# Reading a nanobody interface with thioredoxin

The target, thioredoxin: MATIDVTEENFEQTVTSEGITLVDAWADWCGPCKRFAPVYEKASEEHTDATFAKLDTEANQGLASALEIQSIPTLMIFRDGILVFREAGALPPAALEDLLKQVKDLDMAEVRRQVEEQNAQQA

The starting binder, a nanobody: QLQLVESGGGLVQAGGSLRLSCTASGSIGSAGWFRQGPGKEREFVAYIESSTGSTYYADSVKGRFTISRDNAKNTLYLQMNSLKSEDTAVYYCAALVVTYFGMYYVWGKGTRVTVSS

Folding the sequences together gives this model.
Amino acid sequence: MATIDVTEENFEQTVTSEGITLVDAWADWCGPCKRFAPVYEKASEEHTDATFAKLDTEANQGLASALEIQSIPTLMIFRDGILVFREAGALPPAALEDLLKQVKDLDMAEVRRQVEEQNAQQA
Amino acid sequence: QLQLVESGGGLVQAGGSLRLSCTASGSIGSAGWFRQGPGKEREFVAYIESSTGSTYYADSVKGRFTISRDNAKNTLYLQMNSLKSEDTAVYYCAALVVTYFGMYYVWGKGTRVTVSS
């Protein structure tokens, strides 16, 4: 499945969807982003059970600021609406494939339980 | 918290060899080597996948570098042969940590490799 673009308008509904959603934050001026783009596009075609989103940080500066993106590329991975991975820097294909395997193997019942416990403690 | 410490860097002549080590304070899963040359962005060098033991290499180092690990010693290795001046960089190891809060890479502080012609 090809990549989709996210903006302030559709970001929340995109990343809160059930399943796995990735977000590649990028900009045209960013050399490492351009090198990562074909890796990300190929993965989107091989992993049709996940949503591969792209966030143009120049076109969406308010959203990028709200997400506290300080360097690009930045890869975020959500599973069932929970951010489970965030790292700046381009990834090689093997690392991206490994991350997707690990995300699919997460015990989401335990992840949700721990997030709820952490939120209750901070309340 | 998992800690990674690289060692084995130094000055070497072109054509020479070095072996880098990355010692972890605990068990490591999927892990790799990355490098950052002068004035360049950090780039991928080699990766080893925890579940399969499969290895992967950047095209620039294929046939010259070998990644391996010793699980008993919690140590990741990079054997670098036929070194070129283009291999001059600070080399970092990174390991993927999976927790109930999510996943993240832990990075070492780096070890400098300088290849003189």
């Amino acid at each position: 499945m090809a990549t989709i673009d996210v903006t302030e308008e559709n970001f929340e509904q995109t990343v809160t969807s059930e399943g796995i959603t990735l977000v590649d934050a990028w900009a045209d001026w960013c050399g490492p982003c351009k090198r990562f783009a074909p890796v990300y596009e190929k993965a989107s075609e091989e992993h049709t059970d996940a949503t591969f989103a792209k966030l143009d940080t120049e076109a969406n500066q308010g959203l990028a600021s709200a997400l506290e993106i300080q360097s690009i590329p930045t890869l975020m991975i959500f599973r069932d609406g929970i951010l489970v991975f965030r790292e700046a820097g381009a990834l090689p294909p093997a690392a991206l494939e490994d991350l997707l395997k690990q995300v699919k193997d997460l015990d989401m019942a335990e992840v949700r339980r721990q997030v709820e416990e952490q939120n209750a403690q901070q309340a | 918290q998992l800690q990674l410490v690289e060692s084995g860097g130094g000055l070497v002549q072109a054509g020479g060899s070095l072996r880098l080590s990355c010692t972890a304070s605990g068990s490591i899963g999927s892990a790799g080597w990355f490098r950052q040359g002068p004035g360049k962005e950090r780039e991928f060098v080699a990766y080893i996948e925890s579940s399969t033991g499969s290895t992967y290499y950047a095209d620039s180092v294929k046939g010259r570098f070998t990644i391996s690990r010793d699980n008993a010693k919690n140590t990741l290795y990079l054997q670098m042969n036929s070194l070129k001046s283009e291999d001059t960089a600070v080399y970092y190891c990174a390991a993927l940590v999976v927790t109930y809060f999510g996943m993240y890479y832990v990075w070492g502080k780096g070890t400098r490799v300088t290849v003189s012609s």

The site centers on a target helix running from Ala94 to Val103. Beside it lie a strand carrying Val84, Phe85 and Glu87 and a later helix carrying Glu110, Gln114, Val115 and Gln118. Binder residues 30, 47, 49, 56 and 96 face the central helix, while the binder's long CDR3 loop reaches the strand and the later helix. Numbering is sequential along each chain and follows no antibody scheme.

All structures and binding effects here are computed predictions, not experimental measurements. Each design is made from the running best and compared with it.

## The CDR3 loop and its neighbors

Design 1 mutates binder tyrosine 100 to serine. The prediction flags a possible gain in affinity. Tyr100 lies against target Glu110 and Gln114, and Ser100 keeps both contacts. The aromatic ring seems unnecessary on this polar surface, where a small hydroxyl side chain may fit more easily. This design becomes the running best.

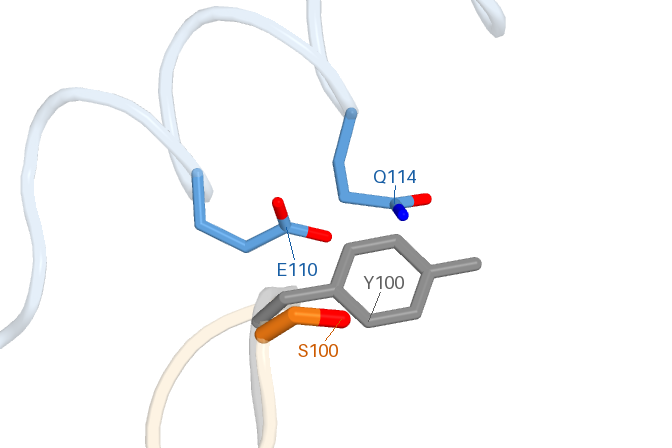
Tyrosine 100 to serine, with the old side chain in gray, the new one in orange, and target Glu110 and Gln114 in blue. Each close-up shows one of several predicted models, with close polar atoms joined by dashes; the description keeps to bonds found in a majority of the models.

Design 2 mutates leucine 96 to phenylalanine, serine 100 to arginine and glycine 102 to asparagine. The modelled interface is plausibly much less stable. In the running best, binder Leu96 rests on target Leu99 and Gln102, Ser100 meets the later helix, and binder Gly102 grazes target Val84. The variant cannot be placed reliably on the target. Every mutation adds bulk, so crowding is a reasonable guess, but none can be singled out.

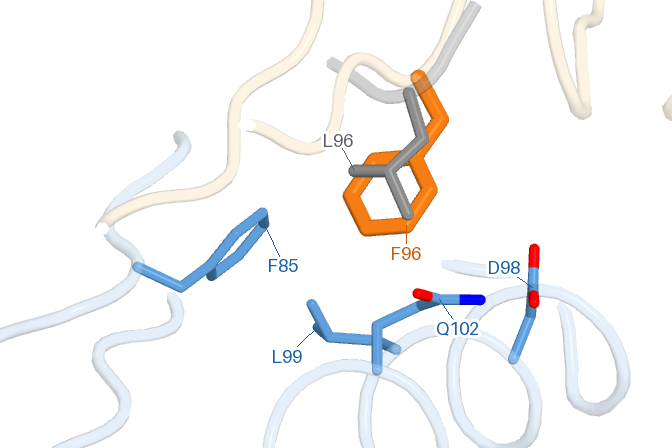
Leucine 96 to phenylalanine, near target Phe85, Asp98, Leu99 and Gln102.

Design 3 mutates tyrosine 47 to alanine, serine 100 to asparagine and tyrosine 104 to serine. For binding to thioredoxin, the combination is predicted to be strongly unfavorable. Binder Tyr47 covers target Ala94, Ala95 and Asp98 and hydrogen bonds to Asp98, whereas binder Tyr104 only brushes target Phe85. Alanine offers neither ring nor hydroxyl, making position 47 a natural suspect, although the variant yields no trustworthy structure to check.

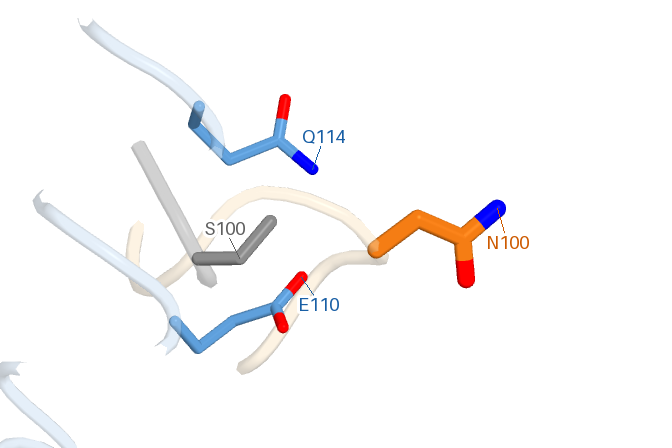
Serine 100 to asparagine, overlaid on the earlier design's pose beside target Glu110 and Gln114.

Design 4 mutates serine 30 to asparagine, tyrosine 56 to valine and methionine 103 to isoleucine. This variant is expected to engage the target far less strongly than the running best does. Binder Ser30 hydrogen bonds to target Asp98, and binder Tyr56 leans on target Ala94. Binder Met103 makes a backbone-to-backbone hydrogen bond with target Val84 and settles among target Phe85, Gln102 and Val103. Isoleucine branches near the backbone and may fit there poorly, but the new arrangement is uncertain and any of the mutations could be responsible.

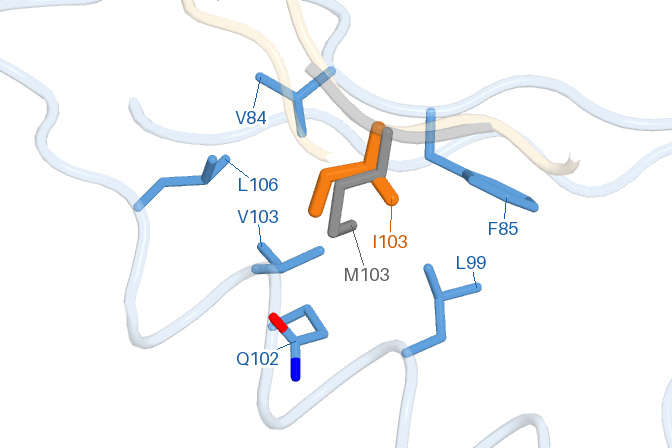
Methionine 103 to isoleucine, among target Val84, Phe85, Leu99, Gln102, Val103 and Leu106.

## Around target Ala94 and Asp98

Design 5 mutates tyrosine 47 to phenylalanine, tyrosine 56 to threonine and tyrosine 104 to aspartate. The computation points to a possible affinity gain. Phe47 still covers target Ala94, Ala95 and Asp98 but loses the hydrogen bond, and Thr56 keeps the contact with Ala94. Asp104 brings a negative charge close to target Glu87, ordinarily a cost.

Elsewhere, binder Ser30 gains a hydrogen bond to target Gln102 and binder Phe101 reaches target Val115, while Ser100 leaves target Glu110 and Met103 leaves target Phe85. These mixed changes do not clearly explain the gain. All three mutations carry forward in the new running best.

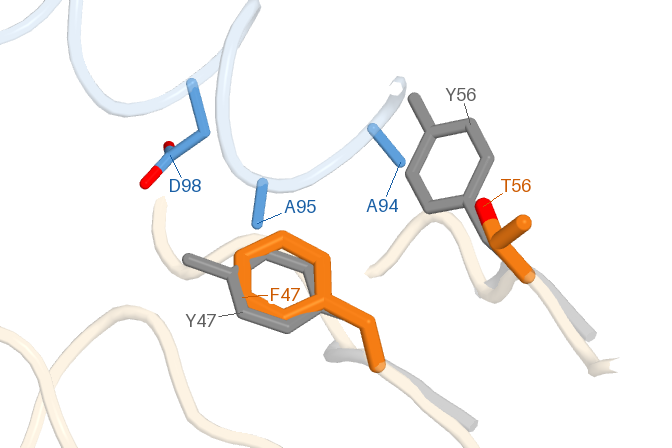
Tyrosine 47 to phenylalanine and tyrosine 56 to threonine, with target Ala94, Ala95 and Asp98.

Design 6 mutates phenylalanine 47 to tyrosine and serine 100 to tyrosine. The predicted interface is plausibly far less stable. Tyr47 regains the hydrogen bond to target Asp98 but slips off Ala94, and Tyr100 touches target Gln114 just as serine does. The contacts say little about so large a drop, though design 1 suggests that tyrosine at 100 contributes.

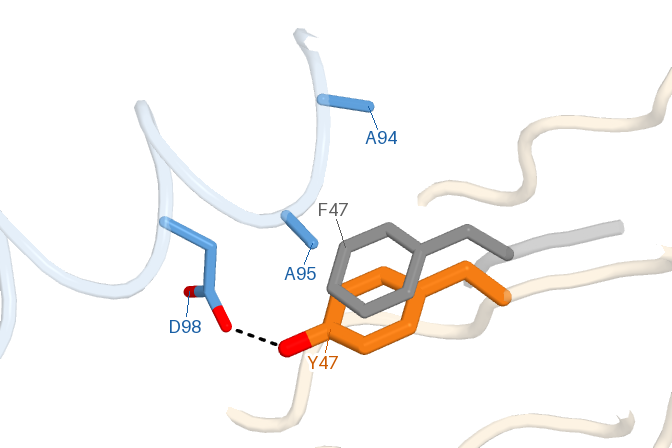
Phenylalanine 47 to tyrosine, facing target Ala94, Ala95 and Asp98.

Design 7 mutates phenylalanine 47 to tyrosine and tyrosine 105 to isoleucine. The computed effect on binding is favorable. Here Tyr47 hydrogen bonds to target Asp98 while keeping all the ring's contacts. Binder Tyr105 meets target Phe85, and Ile105 meets both Phe85 and Glu87. Binder Leu96 trades target Gln102 for Asp98, binder Met103 trades target Val103 for Phe85, and Ser30 loses its bond to target Gln102.

Neither mutation can take sole credit, but the result strengthens the suspicion against Tyr100 in design 6. This design becomes the running best.

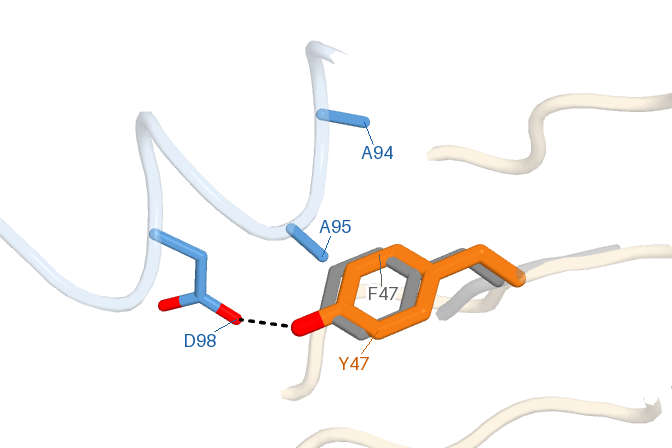
Phenylalanine 47 to tyrosine, shown with target Ala94, Ala95 and Asp98.

Design 8 mutates serine 30 to arginine. The prediction flags a possible large loss of affinity. Ser30 hydrogen bonds to target Asp98, and arginine might seem an attractive partner for that acid, yet no dependable bound structure emerges. Opposite charges help only when geometry allows, and this position probably lacks room for so long a side chain.

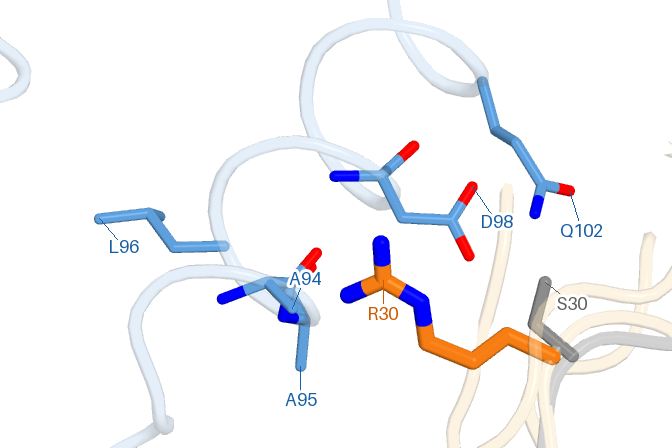
Serine 30 to arginine, overlaid on the earlier design's pose near target Ala94, Ala95, Asp98 and Gln102.

## Charged partners and the pocket beside the strand

Design 9 mutates tyrosine 47 to phenylalanine and glutamate 49 to arginine. As modelled, the interface is plausibly much less stable. Binder Glu49 forms a salt bridge with target Lys101 despite lying against the like-charged Asp98, to which Tyr47 hydrogen bonds. The variant's contacts cannot be assigned with confidence. Since design 5 tolerates Phe47, the charge reversal is the likelier cause.

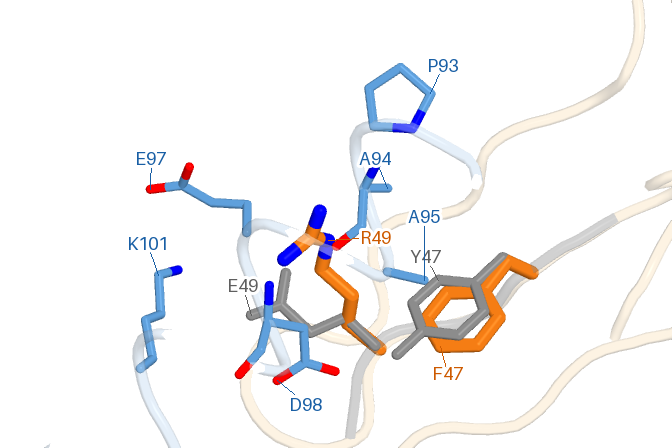
Glutamate 49 to arginine and tyrosine 47 to phenylalanine, overlaid on the earlier design's pose near target Ala94, Ala95, Asp98 and Lys101.

Design 10 mutates glutamate 49 to threonine, methionine 103 to tryptophan and aspartate 104 to lysine. Against this target, the set is predicted to be highly unfavorable. Threonine cannot keep the salt bridge to target Lys101, and tryptophan may overfill the pocket that Met103 occupies among target Phe85, Leu99, Gln102 and Leu106. Lysine could relieve the repulsion from target Glu87, but without a reliable placement these effects remain guesses.

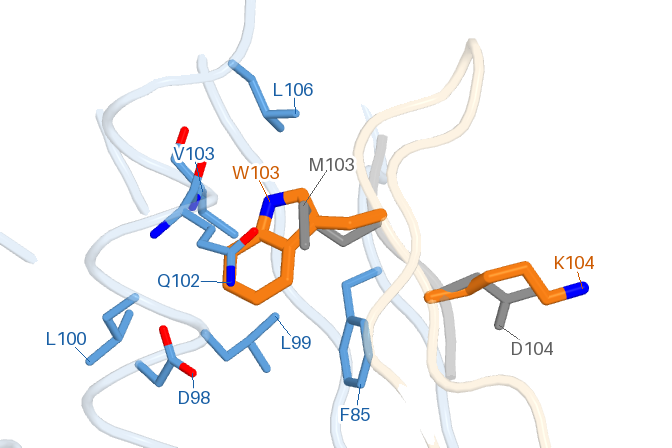
Methionine 103 to tryptophan and aspartate 104 to lysine, overlaid on the earlier design's pose near target Phe85, Leu99, Gln102 and Leu106.

Design 11 mutates glutamate 49 to arginine, phenylalanine 101 to tyrosine and isoleucine 105 to valine. The variant is predicted to bind far less strongly than the running best. Arg49 forms a salt bridge with target Asp98 but now faces the like charge of target Lys101. Binder Tyr101 keeps target Gln114 and Gln118 and loses Val115, while Val105 retains target Phe85 and Glu87. Pairing with Lys101 may matter more than pairing with Asp98, though the other mutations could share the blame.

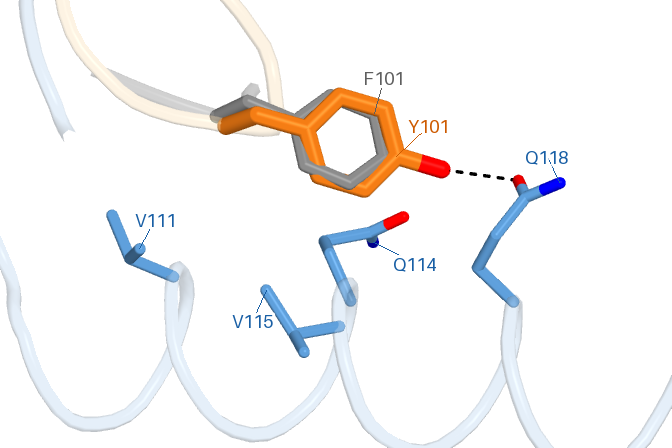
Phenylalanine 101 to tyrosine, beside target Val111, Gln114, Val115 and Gln118.

Design 12 mutates methionine 103 to leucine. The prediction suggests essentially no change in affinity. Leu103 preserves the backbone hydrogen bond to target Val84 and the contacts with target Leu99, Gln102 and Leu106, exchanging Phe85 for Val103. Binder Leu96 also shifts from target Asp98 to Gln102. The pocket appears to accept either medium-sized hydrophobic side chain, and the running best keeps methionine.

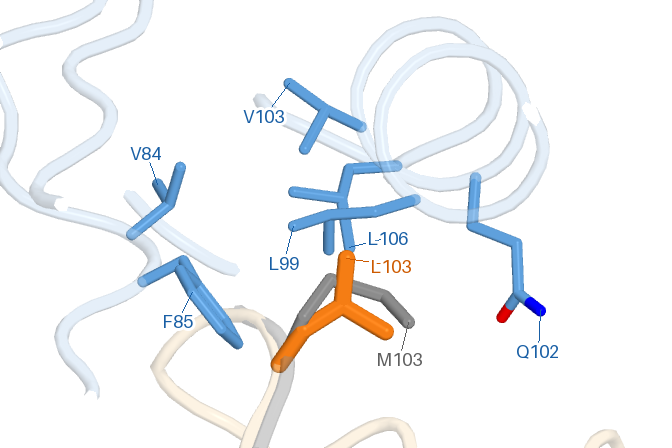
Methionine 103 to leucine, among target Val84, Phe85, Leu99, Gln102, Val103 and Leu106.

Design 13 mutates leucine 96 to proline and isoleucine 105 to valine. The computed interface is plausibly far less stable. Binder Leu96 sits against target Asp98 and Leu99, and Ile105 against target Phe85 and Glu87, but the variant has no well-defined position on the target. Proline restricts the backbone and removes an amide hydrogen, so it may distort the base of CDR3. Valine also appears in design 11 and cannot be cleared.

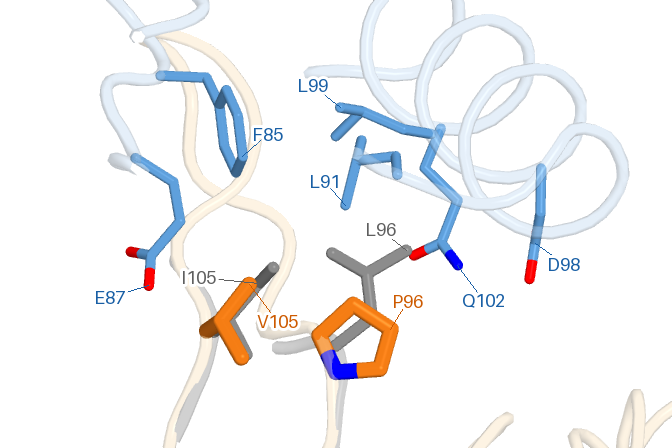
Isoleucine 105 to valine and leucine 96 to proline, overlaid on the earlier design's pose near target Phe85, Glu87, Asp98 and Leu99.

## The start of the central helix

Design 14 mutates threonine 56 to isoleucine. Its predicted effect on binding is strongly unfavorable. Both side chains touch target Ala94, and binder Ser51 even gains a hydrogen bond to target Lys101, so the contacts do not explain the loss. Either the added bulk or the missing hydroxyl could matter.

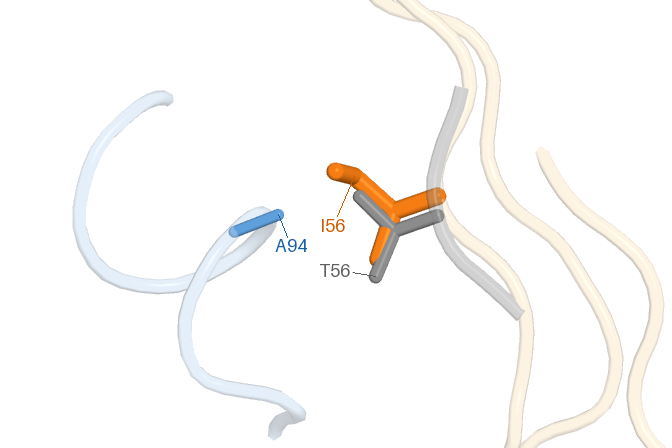
Threonine 56 to isoleucine, next to target Ala94.

Design 15 mutates threonine 56 to valine. This variant is expected to engage thioredoxin much less strongly than the running best does. The contact with target Ala94 again survives. Valine nearly matches threonine in shape, which points to polarity more than size. Tyrosine, present here in earlier running bests, also carries a hydroxyl, although neither it nor threonine shows a hydrogen bond to the target.

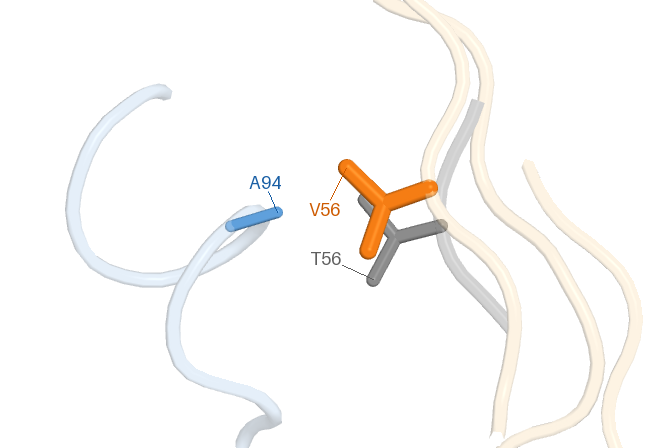
Threonine 56 to valine, next to target Ala94.

Design 16 mutates serine 30 to tyrosine, tyrosine 47 to phenylalanine and isoleucine 105 to aspartate. The computation flags a possible steep fall in affinity. The mutations replace both residues that hydrogen bond to target Asp98 and put an acid where Ile105 meets target Phe85 and Glu87. Crowding, lost bonds and repulsion are all credible, but the bound arrangement is too uncertain to separate them.

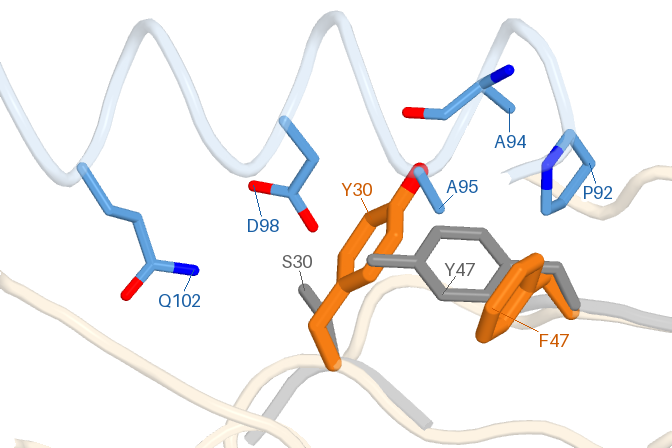
Tyrosine 47 to phenylalanine and serine 30 to tyrosine, overlaid on the earlier design's pose near target Pro92, Ala94, Ala95, Asp98 and Gln102.

## The whole interface

Design 7 ranks best overall, with a confidently modelled interface and far better predicted binding than the start. It differs from the start by Thr56, Ser100, Asp104 and Ile105.

Its sequence: QLQLVESGGGLVQAGGSLRLSCTASGSIGSAGWFRQGPGKEREFVAYIESSTGSTTYADSVKGRFTISRDNAKNTLYLQMNSLKSEDTAVYYCAALVVTSFGMDIVWGKGTRVTVSS

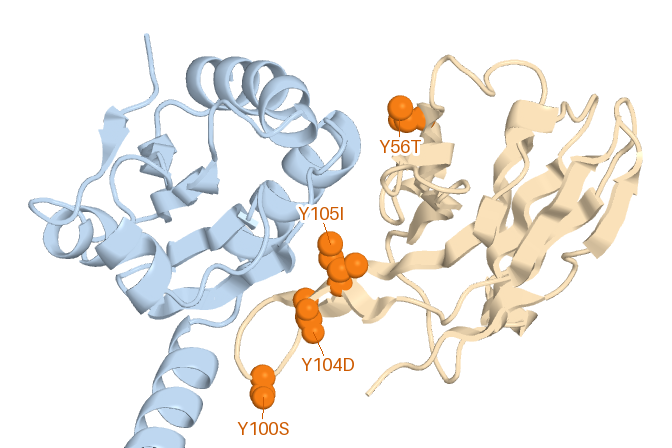
The whole final complex, with thioredoxin in pale blue, the binder in pale orange and the side chains that differ from the start as orange spheres.

Along the target's central helix, the predictions favor a small hydrogen-bonding residue at binder position 30 for Asp98, an aromatic ring at 47 over Ala94 and Ala95, and threonine at 56. Combined mutations also suggest keeping an acid at 49 for target Lys101 and leucine at 96 against target Leu99.

In CDR3, they favor serine over tyrosine at 100, and methionine or leucine at 103, with its backbone bonded to target Val84. Binder Phe101 on the later helix and Ile105 on the strand belong to the best combination, though neither is tested alone. The same holds for Asp104, whose charge near target Glu87 is not shown to help. Binder Phe34 and Phe44 on target Pro92, Glu41 paired with target Arg35, and Trp107 bonded to target Glu87 complete the interface but are never varied.

The predictions argue most directly against arginine at binder position 30 and valine or isoleucine at 56. Less directly, they warn against reversing the charge at 49, placing proline at 96, or adding bulky rings at 30, 96 and 103.